# Nanobody variants against ribonuclease VapC19

A phenylalanine on a loop near the C-terminus of ribonuclease VapC19 is the only aromatic residue in the site examined here. Around it, this bacterial target presents aliphatic side chains, several aspartates and a helix bearing arginines.

Target sequence: MKLIDTTIAVDHLRGEPAAAVLLAELINNGEEIAASELVRFELLAGVRESELAALEAFFSAVVWTLVTEDIARIGGRLARRYRSSHRGIDDVDYLIAATAIVVDADLLTTNVRHFPMFPDLQPPY

Starting nanobody (VHH) sequence: QLQLVESGGGLVQAGGSMRLSCAASRNVRIDSMGWHRQAPGKQRELVAKIVMGYIIYADSVKGRFTISRDNTKNTVYLQMNSLKVEDTAVYYCAARIMEIMKFYWGQGTQVTVSS

In silico complex, binder last:
Amino acid sequence: MKLIDTTIAVDHLRGEPAAAVLLAELINNGEEIAASELVRFELLAGVRESELAALEAFFSAVVWTLVTEDIARIGGRLARRYRSSHRGIDDVDYLIAATAIVVDADLLTTNVRHFPMFPDLQPPY
Amino acid sequence: QLQLVESGGGLVQAGGSMRLSCAASRNVRIDSMGWHRQAPGKQRELVAKIVMGYIIYADSVKGRFTISRDNTKNTVYLQMNSLKVEDTAVYYCAARIMEIMKFYWGQGTQVTVSS
């Protein structure tokens, strides 16, 4: 299972060829593509009017994860550990990291600096 | 290279108890340790894990199973009480070292619960 964040989803919606190749390869390999409902929130908050139809089609292709109690508790522990040494990481990033840990998914993001708990994390493109 | 060595499996009667243990081969910082299981014809599923001191249980085992960890030995334990036939599976120890994005599996130990 792969967990994508908002950066991967935005790149896909805006026609970045590397994102399209990545998502197509995951589907062809039989991998589930998951995302937090927080990513749905961020996409809807930032979407352009012209992108709404493509966004809803994209939503239908993703396995959506709830922000559960376990995710919230682990996200809070991550924030307490990294907040003082790593500025600019918002609460959504901590909760996305916690989601990956709780569901045992591999996180895919281009914004690797926001995930210091995964120091060997590399952008997929 | 981290190796995980499980012990404690076997045959047990329904309603009985069993304790599994899993030792890591090296004294390294392990951020998550726990147990997964795989019944015949099913996908491997989480049973219990300890992540940065926080404990997660699958709903099906809450109140019956207890996970604990001895950090001085990098060893995790699973106390399984009130065992049911549906608990029959191969139980795998798992560990995650977040700093290197590595996830390690043990070879598994069979638990068989007879009615």

All structures and outcomes were computed, and none was measured experimentally. Residues were numbered sequentially along each chain, without an antibody numbering scheme. Every substitution was made in the binder, and each mutant was compared with the baseline, the best design up to that point.

## 1. Mutant R29Q/Y54D

In the starting binder, R29 of CDR1 lay near the like charge of target R81. Y54 of CDR2 hydrogen-bonded to target D70 and rested along the helix at D70, R73, I74 and R77. Compared with the baseline, R29Q with Y54D was predicted to reduce affinity. No reliable binding pose emerged. Replacing the ring with a carboxylate beside target D70 may have outweighed any relief of repulsion at binder position 29, although the substitutions were not separated.

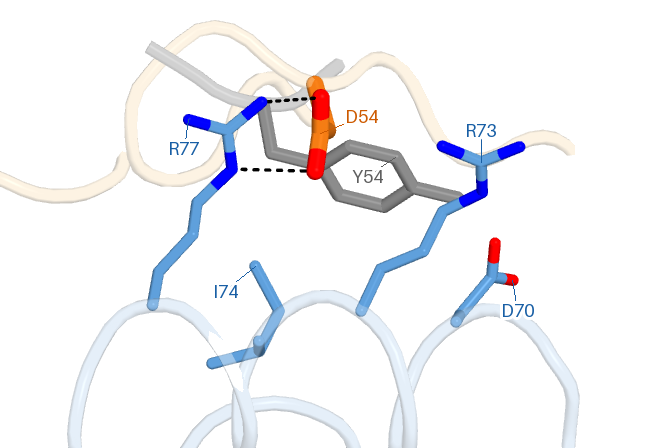
Y54D beside target D70, R73, I74 and R77, with the old side chain in gray, the new one in orange and target residues in blue. Throughout, dashed lines are the polar contacts of just the one model drawn; the discussion ignores those that don't recur across predictions.

## 2. Mutant I56Y/I100R

I56 of CDR2 contacted target D70, while I100 of CDR3 only grazed target D120. The mutant carrying I56Y and I100R was modelled as probably looser than the baseline. Its position on the target was uncertain, so the contacts could not show which of the larger side chains was poorly tolerated.

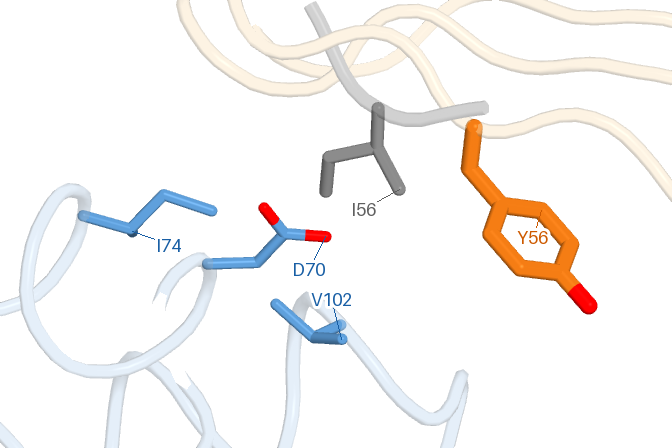
I56Y shown with target D70, I74 and V102.

## 3. Mutant S32P/Y54M

S32 of CDR1 had no consistent target contact, whereas binder Y54 lay against the target helix and hydrogen-bonded to its D70. Against the baseline, S32P with Y54M was predicted to leave the nanobody a poorer binder. The complex could not be modelled with confidence. Methionine lacks tyrosine's ring and hydroxyl, and proline restricts the backbone, so either substitution could have been responsible.

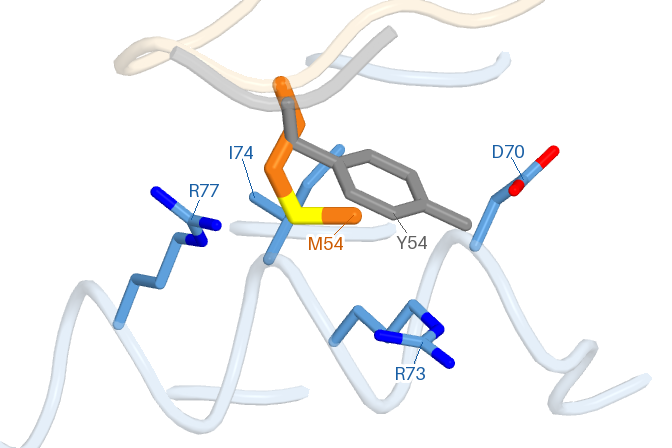
Y54M alongside target D70, R73, I74 and R77.

## 4. Mutant E99R/I100T

These substitutions altered neighbors in CDR3, where E99 rested on target P119 and I100 brushed target D120. With E99R and I100T, predicted affinity improved, and this mutant became the baseline.

Binder R99 kept the contact with target P119 and engaged D120 through packing, a salt bridge and a hydrogen bond between backbones. Binder T100 remained at the margin of the interface. Elsewhere, the salt bridge of binder R96 moved from target D104 to D106, and binder M52 lost contact with target R81. Reversing a negative charge beside an aspartate was a plausible source of the gain, but a contribution from I100T could not be excluded.

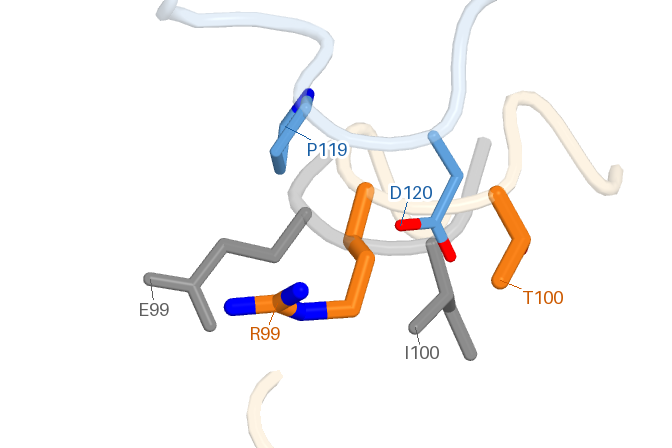
E99R and I100T with target P119 and D120.

## 5. Mutant M52L/Y54L

In CDR2, M52 contacted target L78, and Y54 covered the adjoining stretch of helix while hydrogen-bonding to target D70. Relative to the new baseline, M52L with Y54L was predicted to reduce affinity sharply. No dependable pose was obtained. Branched leucines may have followed the helix surface less well than a flexible methionine and a flat ring, but this mutant alone could not apportion the loss.

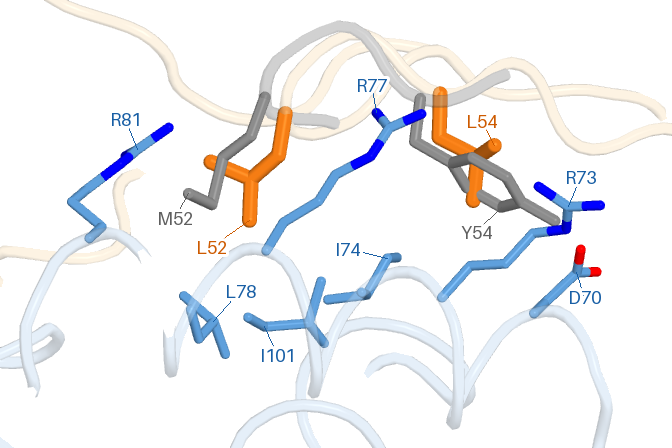
M52L and Y54L among target D70, R73, I74, R77, L78, R81 and I101.

## 6. Mutant Y54L

Y54L was next made alone, replacing the tyrosine that touched target D70, R73, I74 and R77. The prediction marked it as probably looser than the baseline. The pose was again unresolved, but the loss could now be assigned to binder position 54. It was milder than in mutant 5, suggesting that M52L had carried an additional cost there.

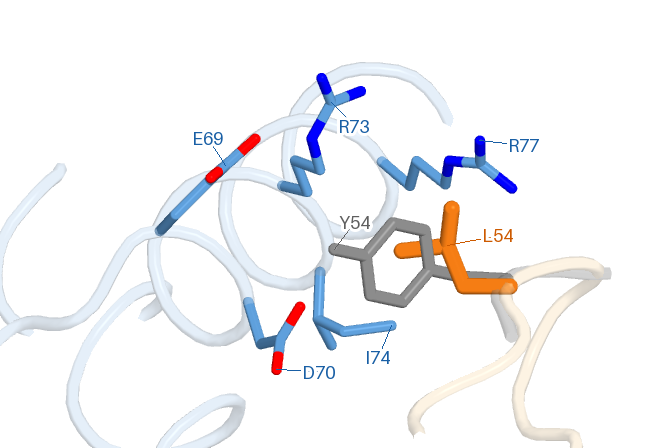
Y54L near target E69, D70, R73, I74 and R77.

## 7. Mutant R99I

R99 of CDR3 lay against target P119 and D120, holding the aspartate by a salt bridge and a backbone hydrogen bond. R99I was predicted to make the nanobody a much poorer binder than the baseline. The mutant could not be placed reliably on the target. Isoleucine is short, uncharged and branched near the backbone, so the likely cause was the loss of a positive charge able to reach target D120.

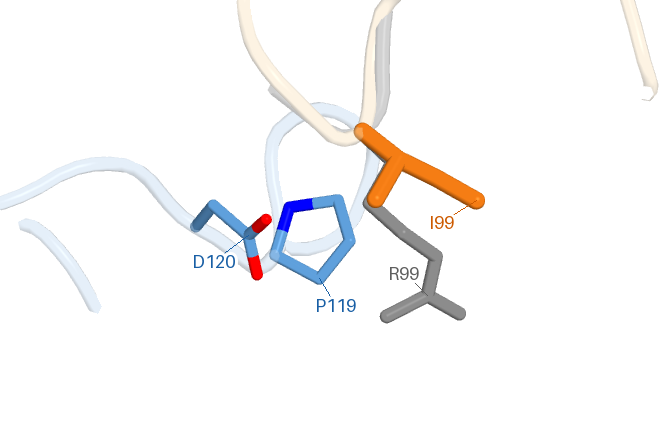
R99I next to target P119 and D120.

## 8. Mutant R99K/F103Q

Both positions lay in CDR3, with R99 paired to target D120 and F103 resting against target D104. With R99K and F103Q, computed affinity improved, and both substitutions were carried into the baseline.

Binder K99 reproduced the arginine's contacts with target P119 and D120, including the salt bridge and backbone hydrogen bond. Binder Q103 only skimmed target D104, which regained its salt bridge with binder R96. Removing a hydrophobic ring from beside the aspartate may have favored that pairing, although the benefit could not be assigned to either substitution alone.

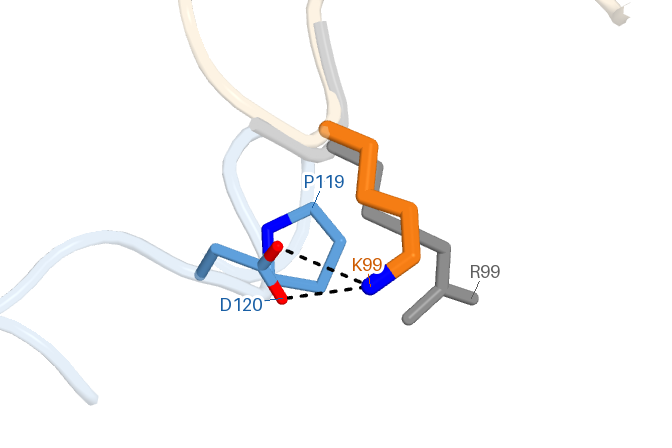
R99K with target P119 and D120.

## 9. Mutant Y54L

Y54L was repeated on the updated baseline, in which Y54 still packed along the target helix and hydrogen-bonded to its D70. The substitution was predicted to reduce affinity here too. This time a pose was available: binder L54 touched target D70, R73, I74 and R77 but could not form the hydrogen bond. A new backbone hydrogen bond between binder M52 and target R77 did not compensate. Aliphatic packing therefore appeared to be an incomplete replacement for tyrosine's hydroxyl and ring.

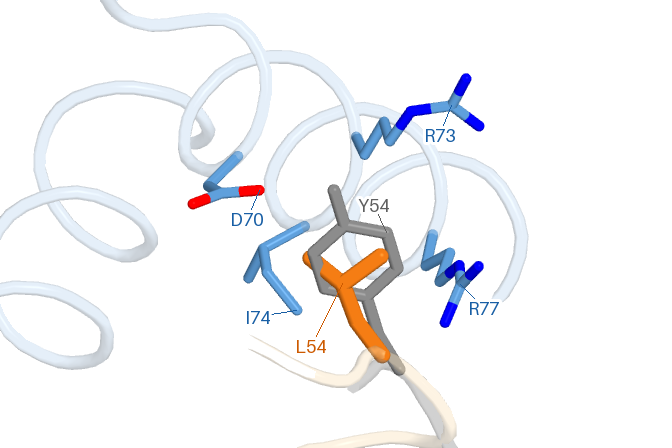
Y54L against target D70, R73, I74 and R77.

## 10. Mutant M98F

M98 of CDR3 sat on a hydrophobic patch formed by target I101, M117 and F118, the site's phenylalanine. M98F was modelled as probably tighter than the baseline and was carried forward.

Binder F98 contacted target I101 and F118, though no longer M117. Binder R96 gave up its salt bridge and backbone hydrogen bond with target D104 and gained a hydrogen bond to the backbone of target A100. Binder M52 also gained a backbone hydrogen bond with target R77. A rigid aromatic ring probably suited the nonpolar patch better than methionine, with the surrounding adjustments perhaps contributing.

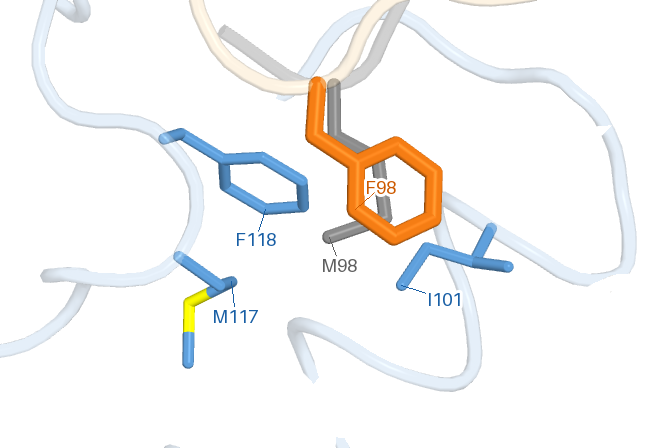
M98F with target I101, M117 and F118.

## 11. Mutant Y54L/M101N

Y54 of CDR2 held target D70 and the adjacent helix, while M101 of CDR3 spanned target D106, L107 and F118. Against the baseline, Y54L with M101N was predicted to leave a far poorer binder.

Binder L54 kept contact with target R73, I74 and R77 but lost D70, and binder N101 touched only target F118 and L121. Binder R96 lost its salt bridge to target D106 and its packing on D104, and binder K49 no longer packed against target V102. New contacts, from binder M52 to target I74 and binder Q103 to target D104, did not offset this. The drop exceeded that of Y54L on earlier baselines, suggesting that a short polar side chain at binder position 101 added to the cost.

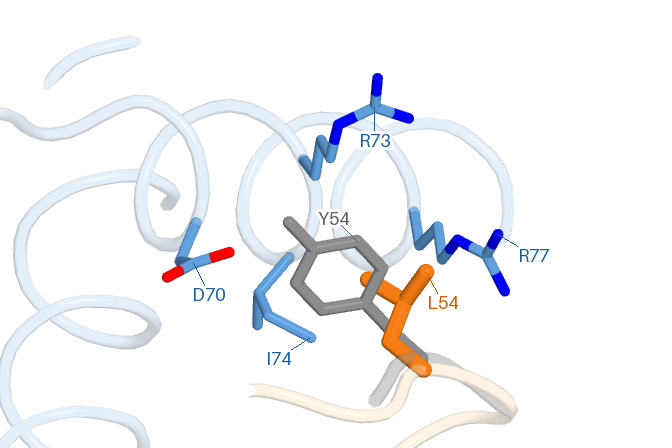
Y54L shown with target D70, R73, I74 and R77.

## 12. Mutant T100Q

T100 of CDR3 made only glancing contact with target D120. With T100Q, predicted affinity worsened greatly. No reliable pose was found, and the threonine's sparse contacts did not explain the result. An effect on loop shape was possible, since threonine and the original isoleucine are both β-branched and glutamine is not.

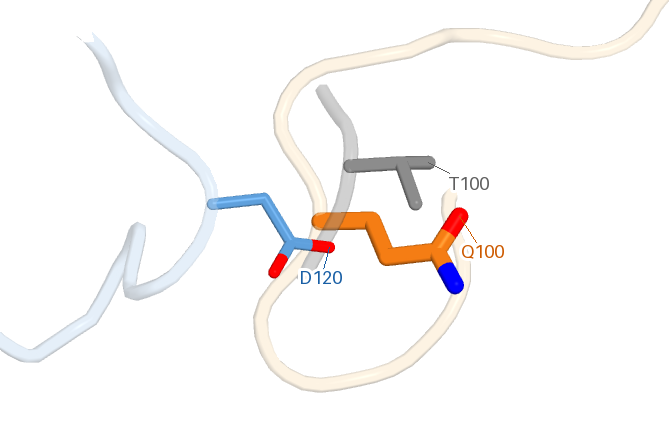
T100Q beside target D120.

## 13. Mutant K49S/V51L

K49 of CDR2 hydrogen-bonded to the backbone of target I101 and V102, leaned on V102 and formed a salt bridge with D104. Nearby, binder V51 fitted against target I74 and I101. Compared with the baseline, K49S with V51L was predicted to reduce affinity severely. The bound arrangement was uncertain. Serine lacks lysine's reach and charge, and leucine may have crowded the valine's space, but neither effect was isolated.

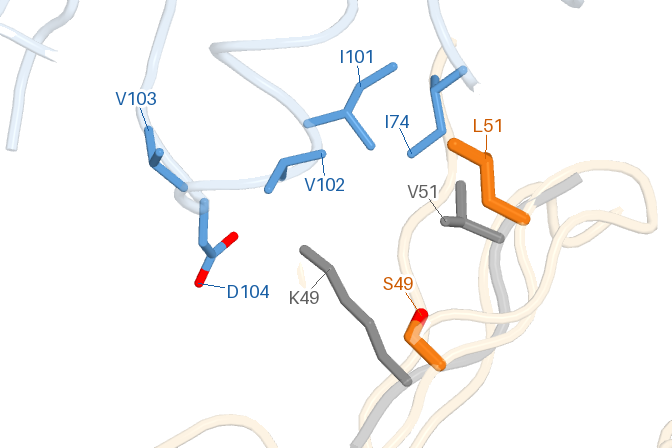
K49S and V51L with target I74, I101, V102, V103 and D104.

## 14. Mutant M101L

M101 of CDR3 reached across target D106, L107 and F118. M101L was computed to be probably much looser than the baseline. Binder L101 retained only the contact with target F118, and a restored salt bridge between binder R96 and target D104 did not make up the difference. Like asparagine in mutant 11, leucine missed the target strand at D106 and L107. Methionine's length and flexibility thus seemed to matter beyond hydrophobicity alone.

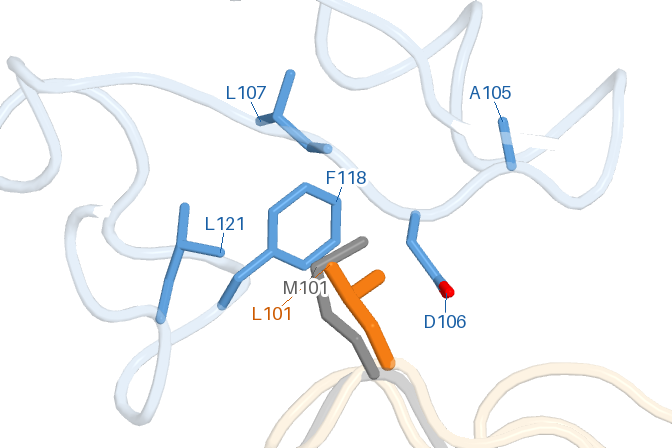
M101L among target A105, D106, L107, F118 and L121.

## 15. Mutant R96N

R96 of CDR3 hydrogen-bonded to the backbone of target A100 and A105, lay against D104 and formed a salt bridge with D106. R96N was predicted to make the nanobody a much weaker binder than the baseline. Binder N96 had no persistent target contact, and binder M101 also lost touch with target D106 and L107. The long, charged arginine probably both anchored CDR3 and helped position the methionine.

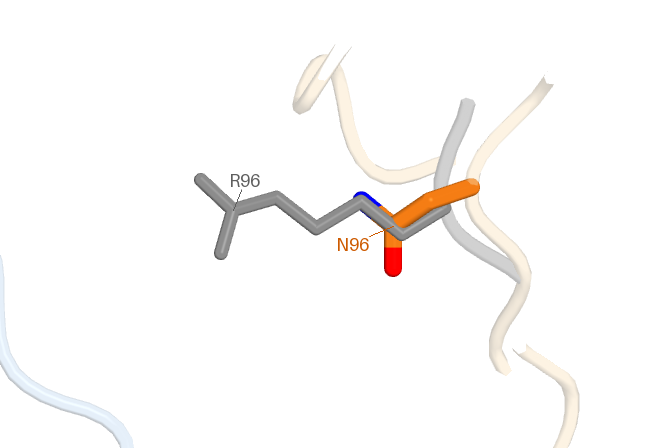
R96N, with the previous binder superimposed on the new pose and no target residues drawn.

## 16. Mutant V51I/Y54G

In CDR2, V51 contacted target I74 and I101, and Y54 lay along the target helix with its hydrogen bond to D70. With V51I and Y54G, expected affinity fell far below that of the baseline. No trustworthy pose resulted. Removing the tyrosine side chain was a likely cause, given the earlier results at that position, although the added bulk of isoleucine could also have contributed.

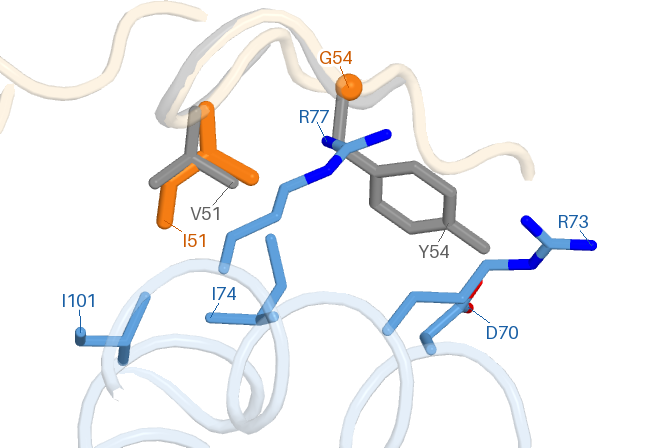
V51I and Y54G with target D70, R73, I74, R77 and I101.

## Final design and target preferences

The best design overall was mutant 10, which differed from the start by M98F, E99K, I100T and F103Q. It was predicted to bind far better than the starting nanobody, and its interface was modelled with confidence.

Final sequence: QLQLVESGGGLVQAGGSMRLSCAASRNVRIDSMGWHRQAPGKQRELVAKIVMGYIIYADSVKGRFTISRDNTKNTVYLQMNSLKVEDTAVYYCAARIFKTMKQYWGQGTQVTVSS

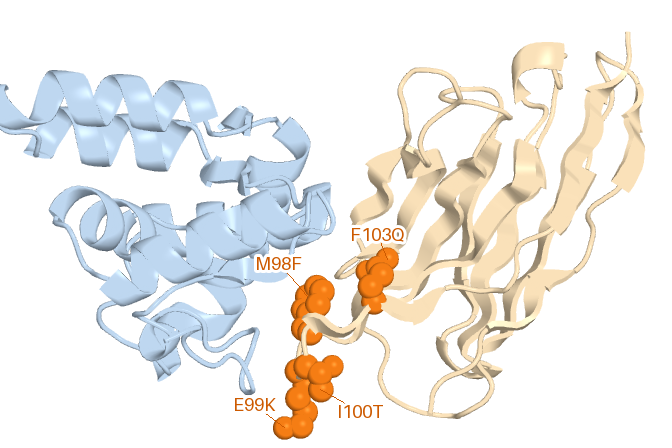
The whole final complex, with the target in pale blue, the binder in pale orange and the side chains that differ from the start as orange spheres.

The predictions favored long, positively charged binder side chains facing the target's aspartates: arginine at position 96 for target D106 and the nearby backbone, and lysine or arginine at 99 for target D120. Binder K49 played a similar role at target D104, which also hydrogen-bonded to binder framework residue H36, although the lysine was never varied alone. Around target F118, the preferred binder residues were phenylalanine at 98 and a long, unbranched methionine at 101. Along the target helix, the models favored tyrosine at binder position 54, which combined broad packing with a hydrogen bond to target D70, supported by binder V51 and M52. Threonine at binder position 100 was worth keeping despite its slight contact, while glutamine at 103 was supported only as part of a pair.

The predictions argued against replacing binder Y54, removing the positive charge at 96 or 99, shortening the side chain at 101, or placing glutamine at 100. Even leucine, a seemingly mild replacement, lowered predicted affinity at binder positions 54 and 101.